Designing a minibinder against ribosomal protein bS20

The target is small ribosomal subunit protein bS20 from Chloroflexota, or possibly one domain of it: MPSIRSARVSNRRMLRNRSIRRSIRTYRTNAQRAFETGSLDESRTAASLVTRVLDKAARKGVIHPNKAARLKSRIAKKLNSIVS

The starting design is a 93-residue minibinder: PRRLSRRDRRELRRLIRQLKRAIKAAEENPKPKGQALYAAKSAAKRAKRLVKRGALPRRAYRALKRLVRAIKRSGGDRAKIIREFKKVLRLLE

In silico complex, binder last:
Amino acid sequence: MPSIRSARVSNRRMLRNRSIRRSIRTYRTNAQRAFETGSLDESRTAASLVTRVLDKAARKGVIHPNKAARLKSRIAKKLNSIVS
Amino acid sequence: PRRLSRRDRRELRRLIRQLKRAIKAAEENPKPKGQALYAAKSAAKRAKRLVKRGALPRRAYRALKRLVRAIKRSGGDRAKIIREFKKVLRLLE
């Protein structure tokens, strides 16, 4: 049976993982908005922020590294289509 | 005739707002074609969902598809791109 300390660590990890997932959704939504109607600088910044959060999520095991790589590739392709 | 759900009314307002914001962005962007095309395709996806739900007539979706084609053929002409967005916006308002 897990100790009281072990149960507390598990709860903190669960809350952190939820926070990271929420951040991914928020940054992706903000990037979509920037890509549609923002300045090029805003779009580049939004893409960078999504990339950073995806890398963090992969390091923390919240998402699989392959998923993070796929999503980053999609973000880069979207940004490139806007520049051309 | 059925009244639109709260969800459908919200999504329609988002579509109209999206188009208005795309016009403002095109007015401010020295090279508007890429972003305008991205925005038009995104709006068309939303419109397709609204048509499937019975919340938007098919002619409005077809107008958005024509907008996408017109932006592709615009040569990057800002005035033409904005004019085409405004045509669709007038149809929806």

The site comprises target residues Gln32 to Gly38, where a helix runs into a loop, together with Lys78 and Ser81 to Ser84. The binder faces it with Gln18, Arg21 and Ala25 of its first helix and Gln35, Tyr38, Ala39 and Ser42 of its second. All structures and binding effects here are computed, not measured, and may be mistaken. Each step changes binder residues in the template, the best design so far, and is compared with it.

What do Gln35→Leu and Ala39→Leu do? The variant is predicted to bind far more weakly, and cannot be placed reliably. Binder Gln35 hydrogen-bonds to the backbone of target Ala34, Phe35 and Gly38, which leucine cannot do. The other leucine may crowd target Glu36, where alanine rests.

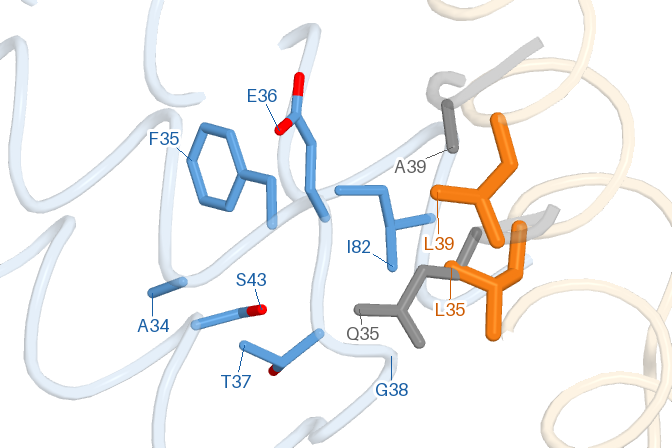
Gln35→Leu and Ala39→Leu near target Ala34 to Gly38, with old side chains gray, new ones orange and target residues blue. In every panel, a dashed line is a polar contact in that particular model; the text counts only contacts that most of the models share.

How do Ala25→Glu and Ser42→Gln fare? The calculation strongly disfavors them and finds no dependable arrangement. Binder Ala25 lies against target Thr37, and Ser42 hydrogen-bonds to target Gln32 and Glu36. Longer side chains may not fit these close approaches.

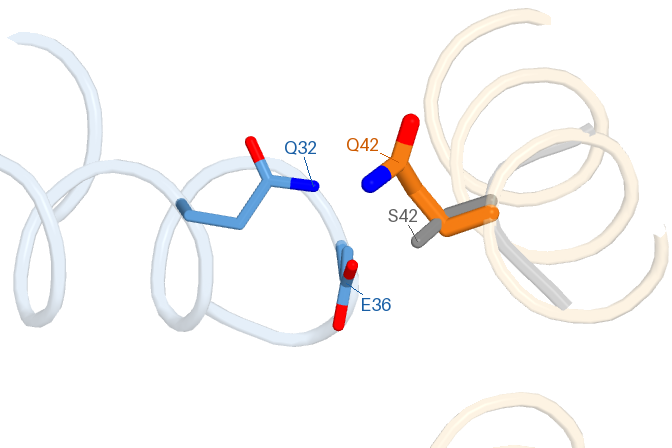
Ser42→Gln by target Gln32 and Glu36, with the variant laid onto the template's pose.

What follows from Arg21→Gln and Gln35→Trp? The modelled interface deteriorates sharply, leaving the binder's position uncertain. Binder Arg21 hydrogen-bonds to target Thr37, though it sits near the like-charged Arg33. Tryptophan's rigid ring probably cannot reproduce glutamine's bonds to the target backbone.

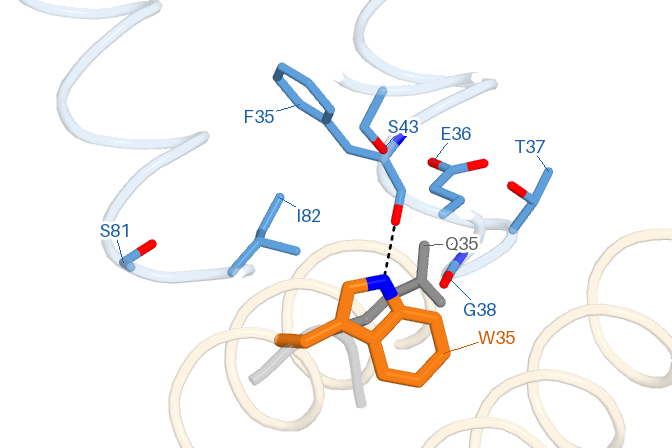
Gln35→Trp beside target Phe35 to Gly38 and Ile82.

What about Arg21→Leu with Tyr38→Phe? This design is predicted to bind more tightly and becomes the template. Leucine gives up the hydrogen bond to target Thr37 but still leans on it, and removes a positive charge near target Arg33. Phenylalanine loses the bond to target Gln32 while keeping the ring's contacts with Gln32, Phe35, Glu36, Lys78 and Ile82. Less repulsion or a more hydrophobic ring could explain the gain.

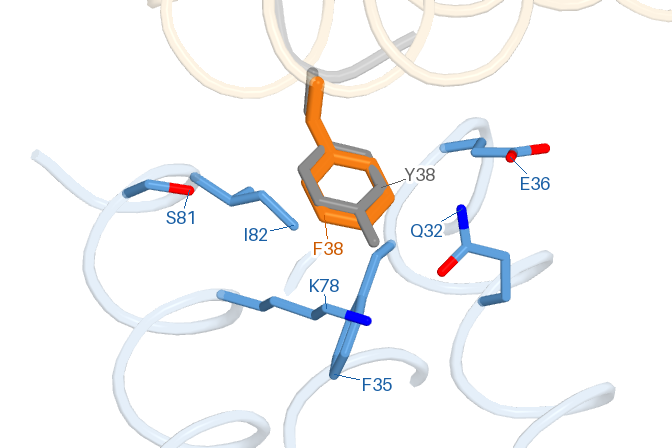
Tyr38→Phe among target Gln32, Phe35, Glu36, Lys78 and Ile82.

How does the template respond to Ala22→Val and Lys31→Asn? The modelled interface improves, and both are kept. Valine grazes target Glu36 as well as the Thr37 that alanine brushed. In the binder's loop, asparagine trades a faint contact with target Ser84 for one with Val83, while binder Phe38 loses touch with target Ile82. These marginal contacts do not explain the gain.

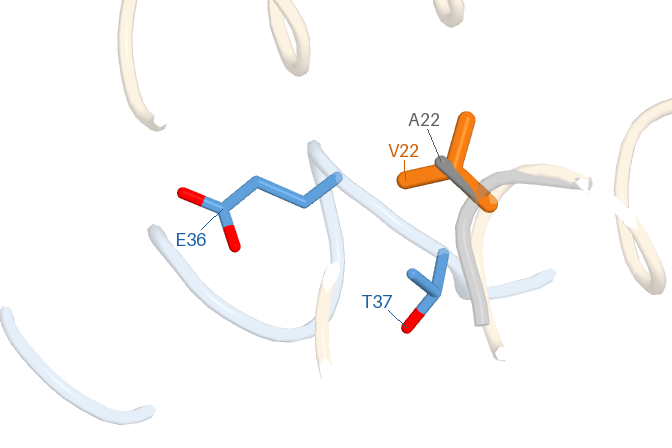
Ala22→Val near target Glu36 and Thr37.

What results from Phe38→Tyr and Arg73→Lys? The calculation disfavors the pair, so the template stands. Tyrosine regains its hydrogen bond to target Gln32 and its contact with Ile82. Position 73, in the binder's third helix, has no lasting target contact either way. The hydroxyl may cost more to strip of water than its bond repays, though an indirect effect of the lysine remains possible.

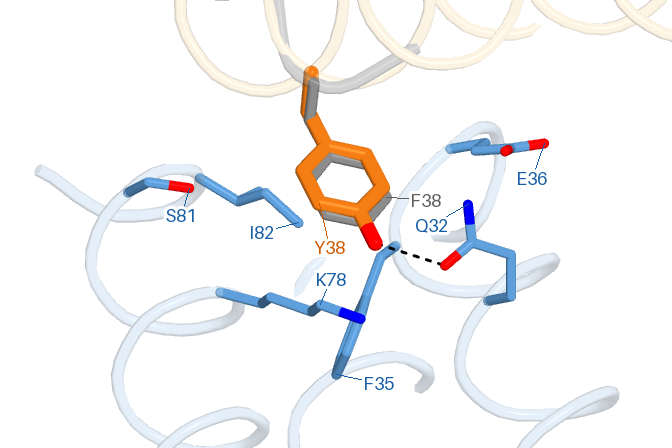
Phe38→Tyr among target Gln32, Phe35, Lys78 and Ile82.

Where do Asn31→Leu and Ser42→Lys lead? Predicted binding is much weaker, with no trustworthy placement. Binder Asn31 only skims target Val83, whereas Ser42 bonds to target Gln32 and Glu36. Lysine complements glutamate in charge, but may be too long for a space that suits serine.

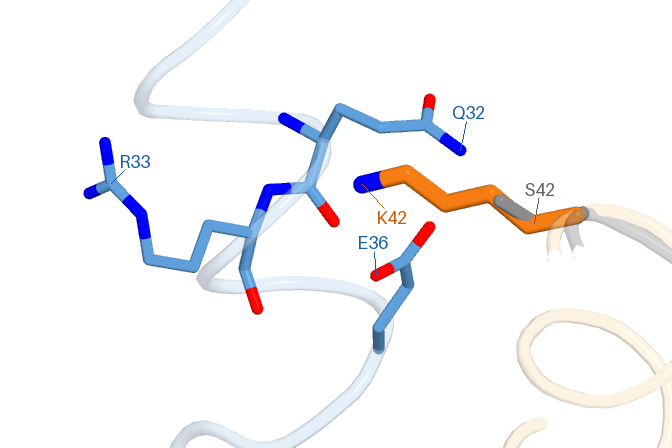
Ser42→Lys by target Gln32, Arg33 and Glu36, with the variant laid onto the template's pose.

What happens with Ala25→Ile and Gln35→Leu? The pair is heavily disfavored by the calculation, and the complex is poorly defined. Isoleucine adds bulk where alanine meets target Thr37. Leucine cannot supply glutamine's bonds to the target backbone, which in this template involve Phe35, Glu36 and Gly38.

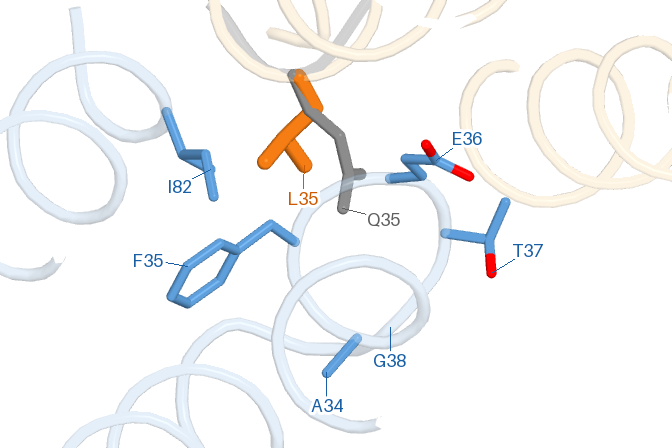
Gln35→Leu near target Ala34 to Gly38, with the variant laid onto the template's pose.

What is the effect of Gln35→Ser and Phe38→Val? The modelled interface deteriorates greatly, and no reliable fit emerges. Serine can hydrogen-bond but probably falls short of the backbone that glutamine reaches. Valine offers much less surface than the ring lying against target Phe35 and Lys78.

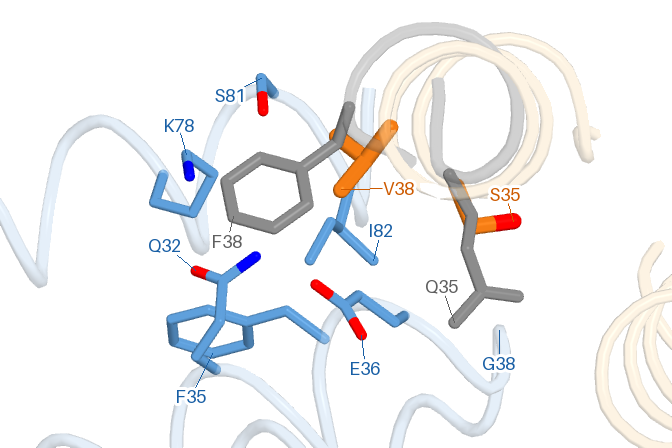
Gln35→Ser and Phe38→Val near target Phe35, Glu36, Gly38 and Lys78.

And Gln35→Arg with Phe38→Arg? This variant is expected to bind far more weakly, its orientation unresolved. It replaces both the backbone-bonding amide and the aromatic ring with long, charged side chains. Arginine at binder position 38 may also be repelled by target Lys78.

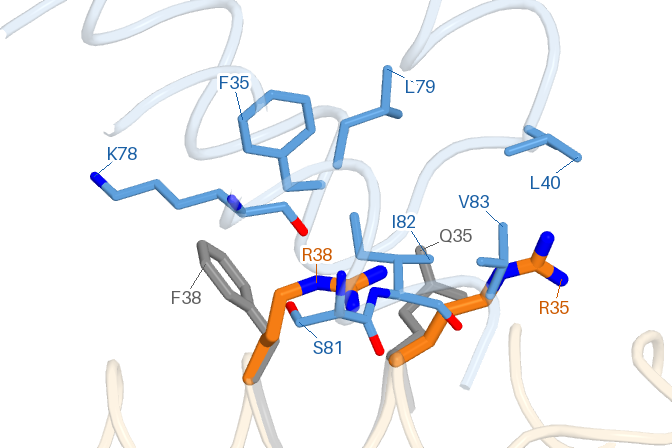
Gln35→Arg and Phe38→Arg near target Phe35, Lys78 and Ile82, with the variant laid onto the template's pose.

How do Leu21→Phe and Val22→Ala compare with the template? The calculation disfavors them by a wide margin. Phenylalanine rests on target Thr37 as leucine does, and alanine loses only a glancing contact with target Glu36. The contacts do not account for so large a drop.

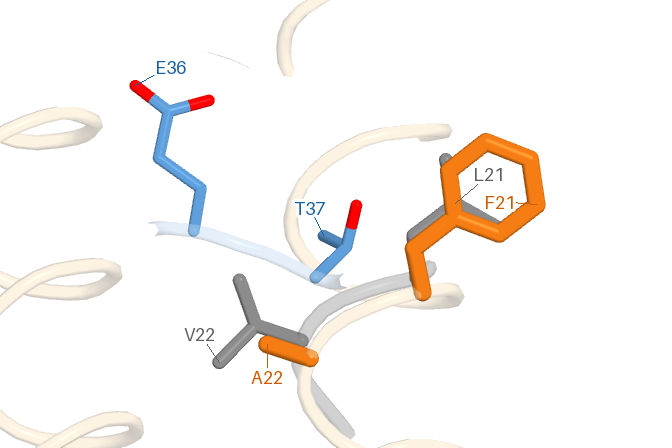
Leu21→Phe and Val22→Ala beside target Glu36 and Thr37.

What comes of Glu28→Gln and Ala39→Ser? Tighter binding is predicted, making this the new template. Serine keeps alanine's contact with target Glu36 and adds a hydrogen bond to its backbone. Binder Phe38 regains target Ile82, although binder Gln18 loses its bond to Glu36 and Ala25 its contact with Thr37. The new bond is a plausible cause, but position 28, which makes no consistent target contact, could contribute indirectly.

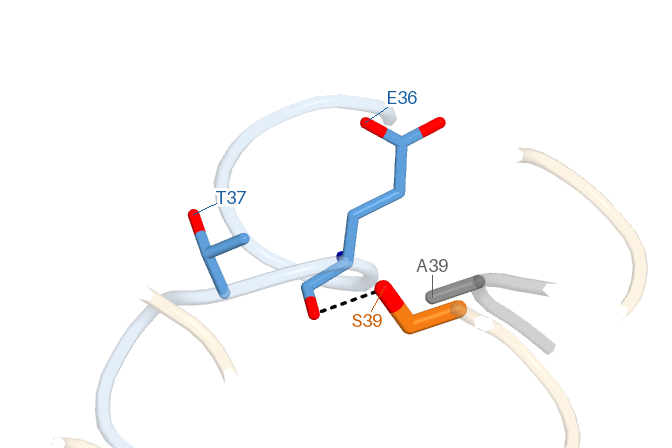
Ala39→Ser next to target Glu36 and Thr37.

What do Asn31→Thr and Phe38→Met bring? The modelled interface deteriorates markedly. Threonine loses the light contacts with target Val83 and Ser84, and methionine keeps the ring's partners except target Gln32. Binder Ser39 loses its backbone bond and Ser42 no longer rests against target Glu36, though Gln18 bonds to it again. A flexible chain may seat the helix less well than a flat ring.

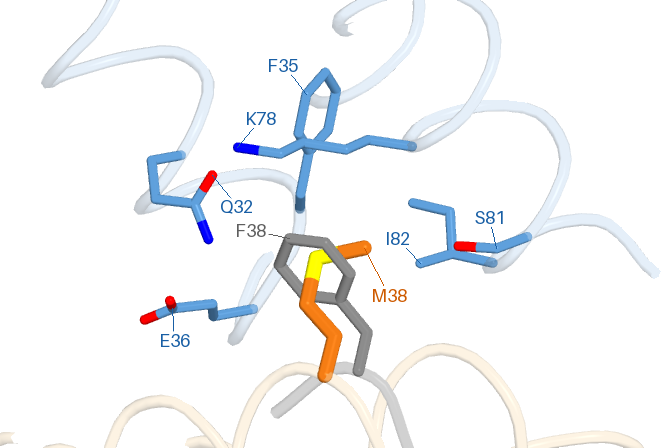
Phe38→Met among target Gln32, Phe35, Glu36, Lys78 and Ile82.

How do Asn31→Ser and Gln35→Thr turn out? The design is predicted to bind much more weakly. Serine makes no sustained target contact. Threonine touches target Gly38, Leu40 and Ile82 but forms none of glutamine's backbone bonds, probably because it is too short. New contacts, including a salt bridge from binder Arg46 to target Glu36, apparently do not compensate.

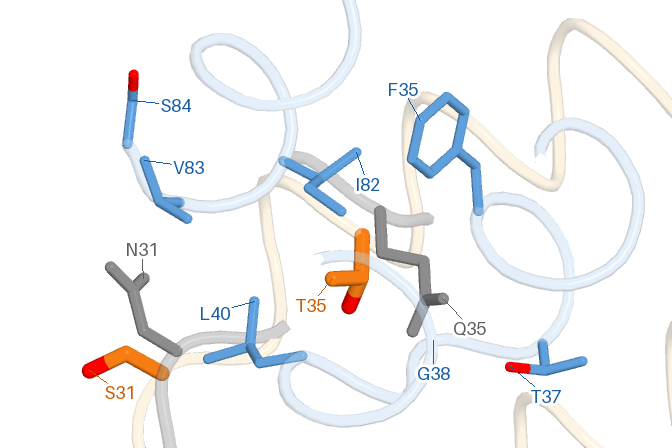
Gln35→Thr and Asn31→Ser near target Gly38, Leu40, Ile82, Val83 and Ser84.

What follows Gln18→Arg and Ser39→Tyr? The calculation strongly disfavors the combination. Where glutamine only brushed the target, Arg18 forms a salt bridge with target Glu36, as binder Arg46 now does, but also approaches the positive target Arg33. Tyrosine touches Glu36 without serine's backbone bond, and binder Gln35 loses its bond to target Ala34. Repulsion or a bulky ring shifting the helix could be responsible.

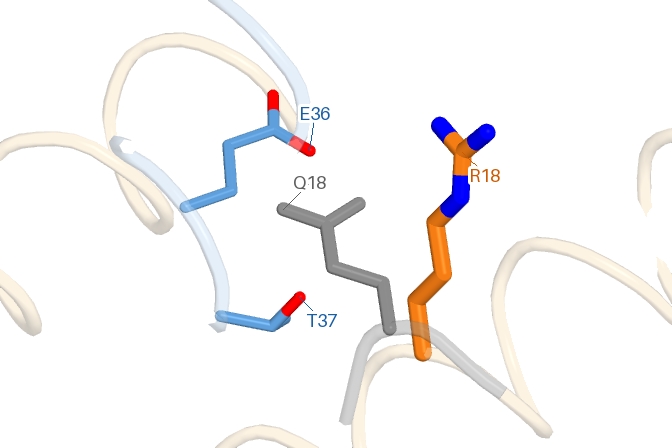
Gln18→Arg beside target Glu36 and Thr37.

What about Gln35→Met and Ser42→Ile? Modelled binding weakens greatly, and the binder has no well-determined position. Methionine has glutamine's reach without its amide, while isoleucine removes the hydroxyl bonded to target Glu36. Both likely leave polar target groups without partners.

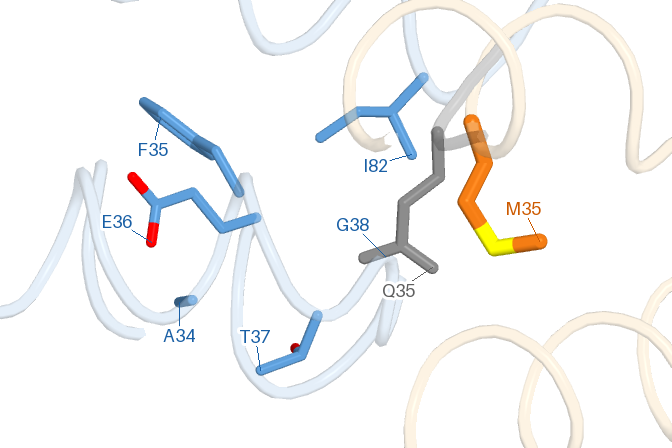
Gln35→Met near target Ala34 to Gly38 and Ile82.

The best design carries Arg21→Leu, Ala22→Val, Glu28→Gln, Lys31→Asn, Tyr38→Phe and Ala39→Ser. It has a confidently modelled interface and is predicted to bind far more tightly than the start: PRRLSRRDRRELRRLIRQLKLVIKAAEQNPNPKGQALFSAKSAAKRAKRLVKRGALPRRAYRALKRLVRAIKRSGGDRAKIIREFKKVLRLLE

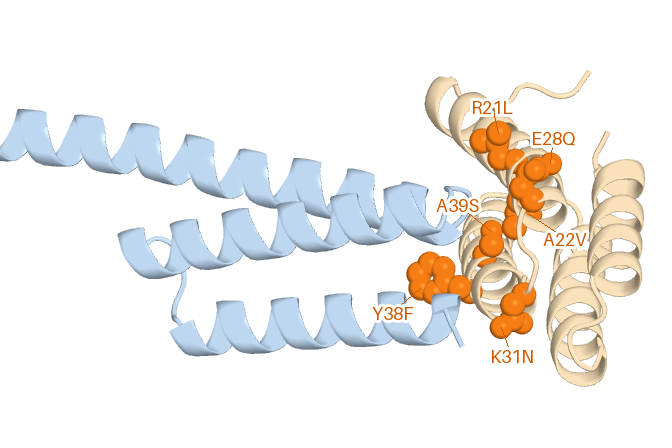
The final complex, with the target pale blue, the binder pale orange and side chains that differ from the start as orange spheres.

What does this target want from a binder? Since changes came in pairs, each preference is an inference. The predictions favor an interface carried by the binder's second helix: glutamine at 35 to bond with the target backbone around Ala34 to Gly38, phenylalanine at 38 against target Phe35, Lys78 and Ile82, and small serines at 39 and 42 to bond with target Glu36. On the first helix, they favor leucine at 21 against target Thr37, with valine at 22 and alanine at 25.

They argue against replacing binder Gln35, losing the ring at 38, or enlarging positions 25, 39 and 42 beyond alanine or serine. Positive charge near target Arg33 also looks best avoided, although binder Arg14 remains close to it. Extra salt bridges to target Glu36 do not appear to make up for lost backbone hydrogen bonds.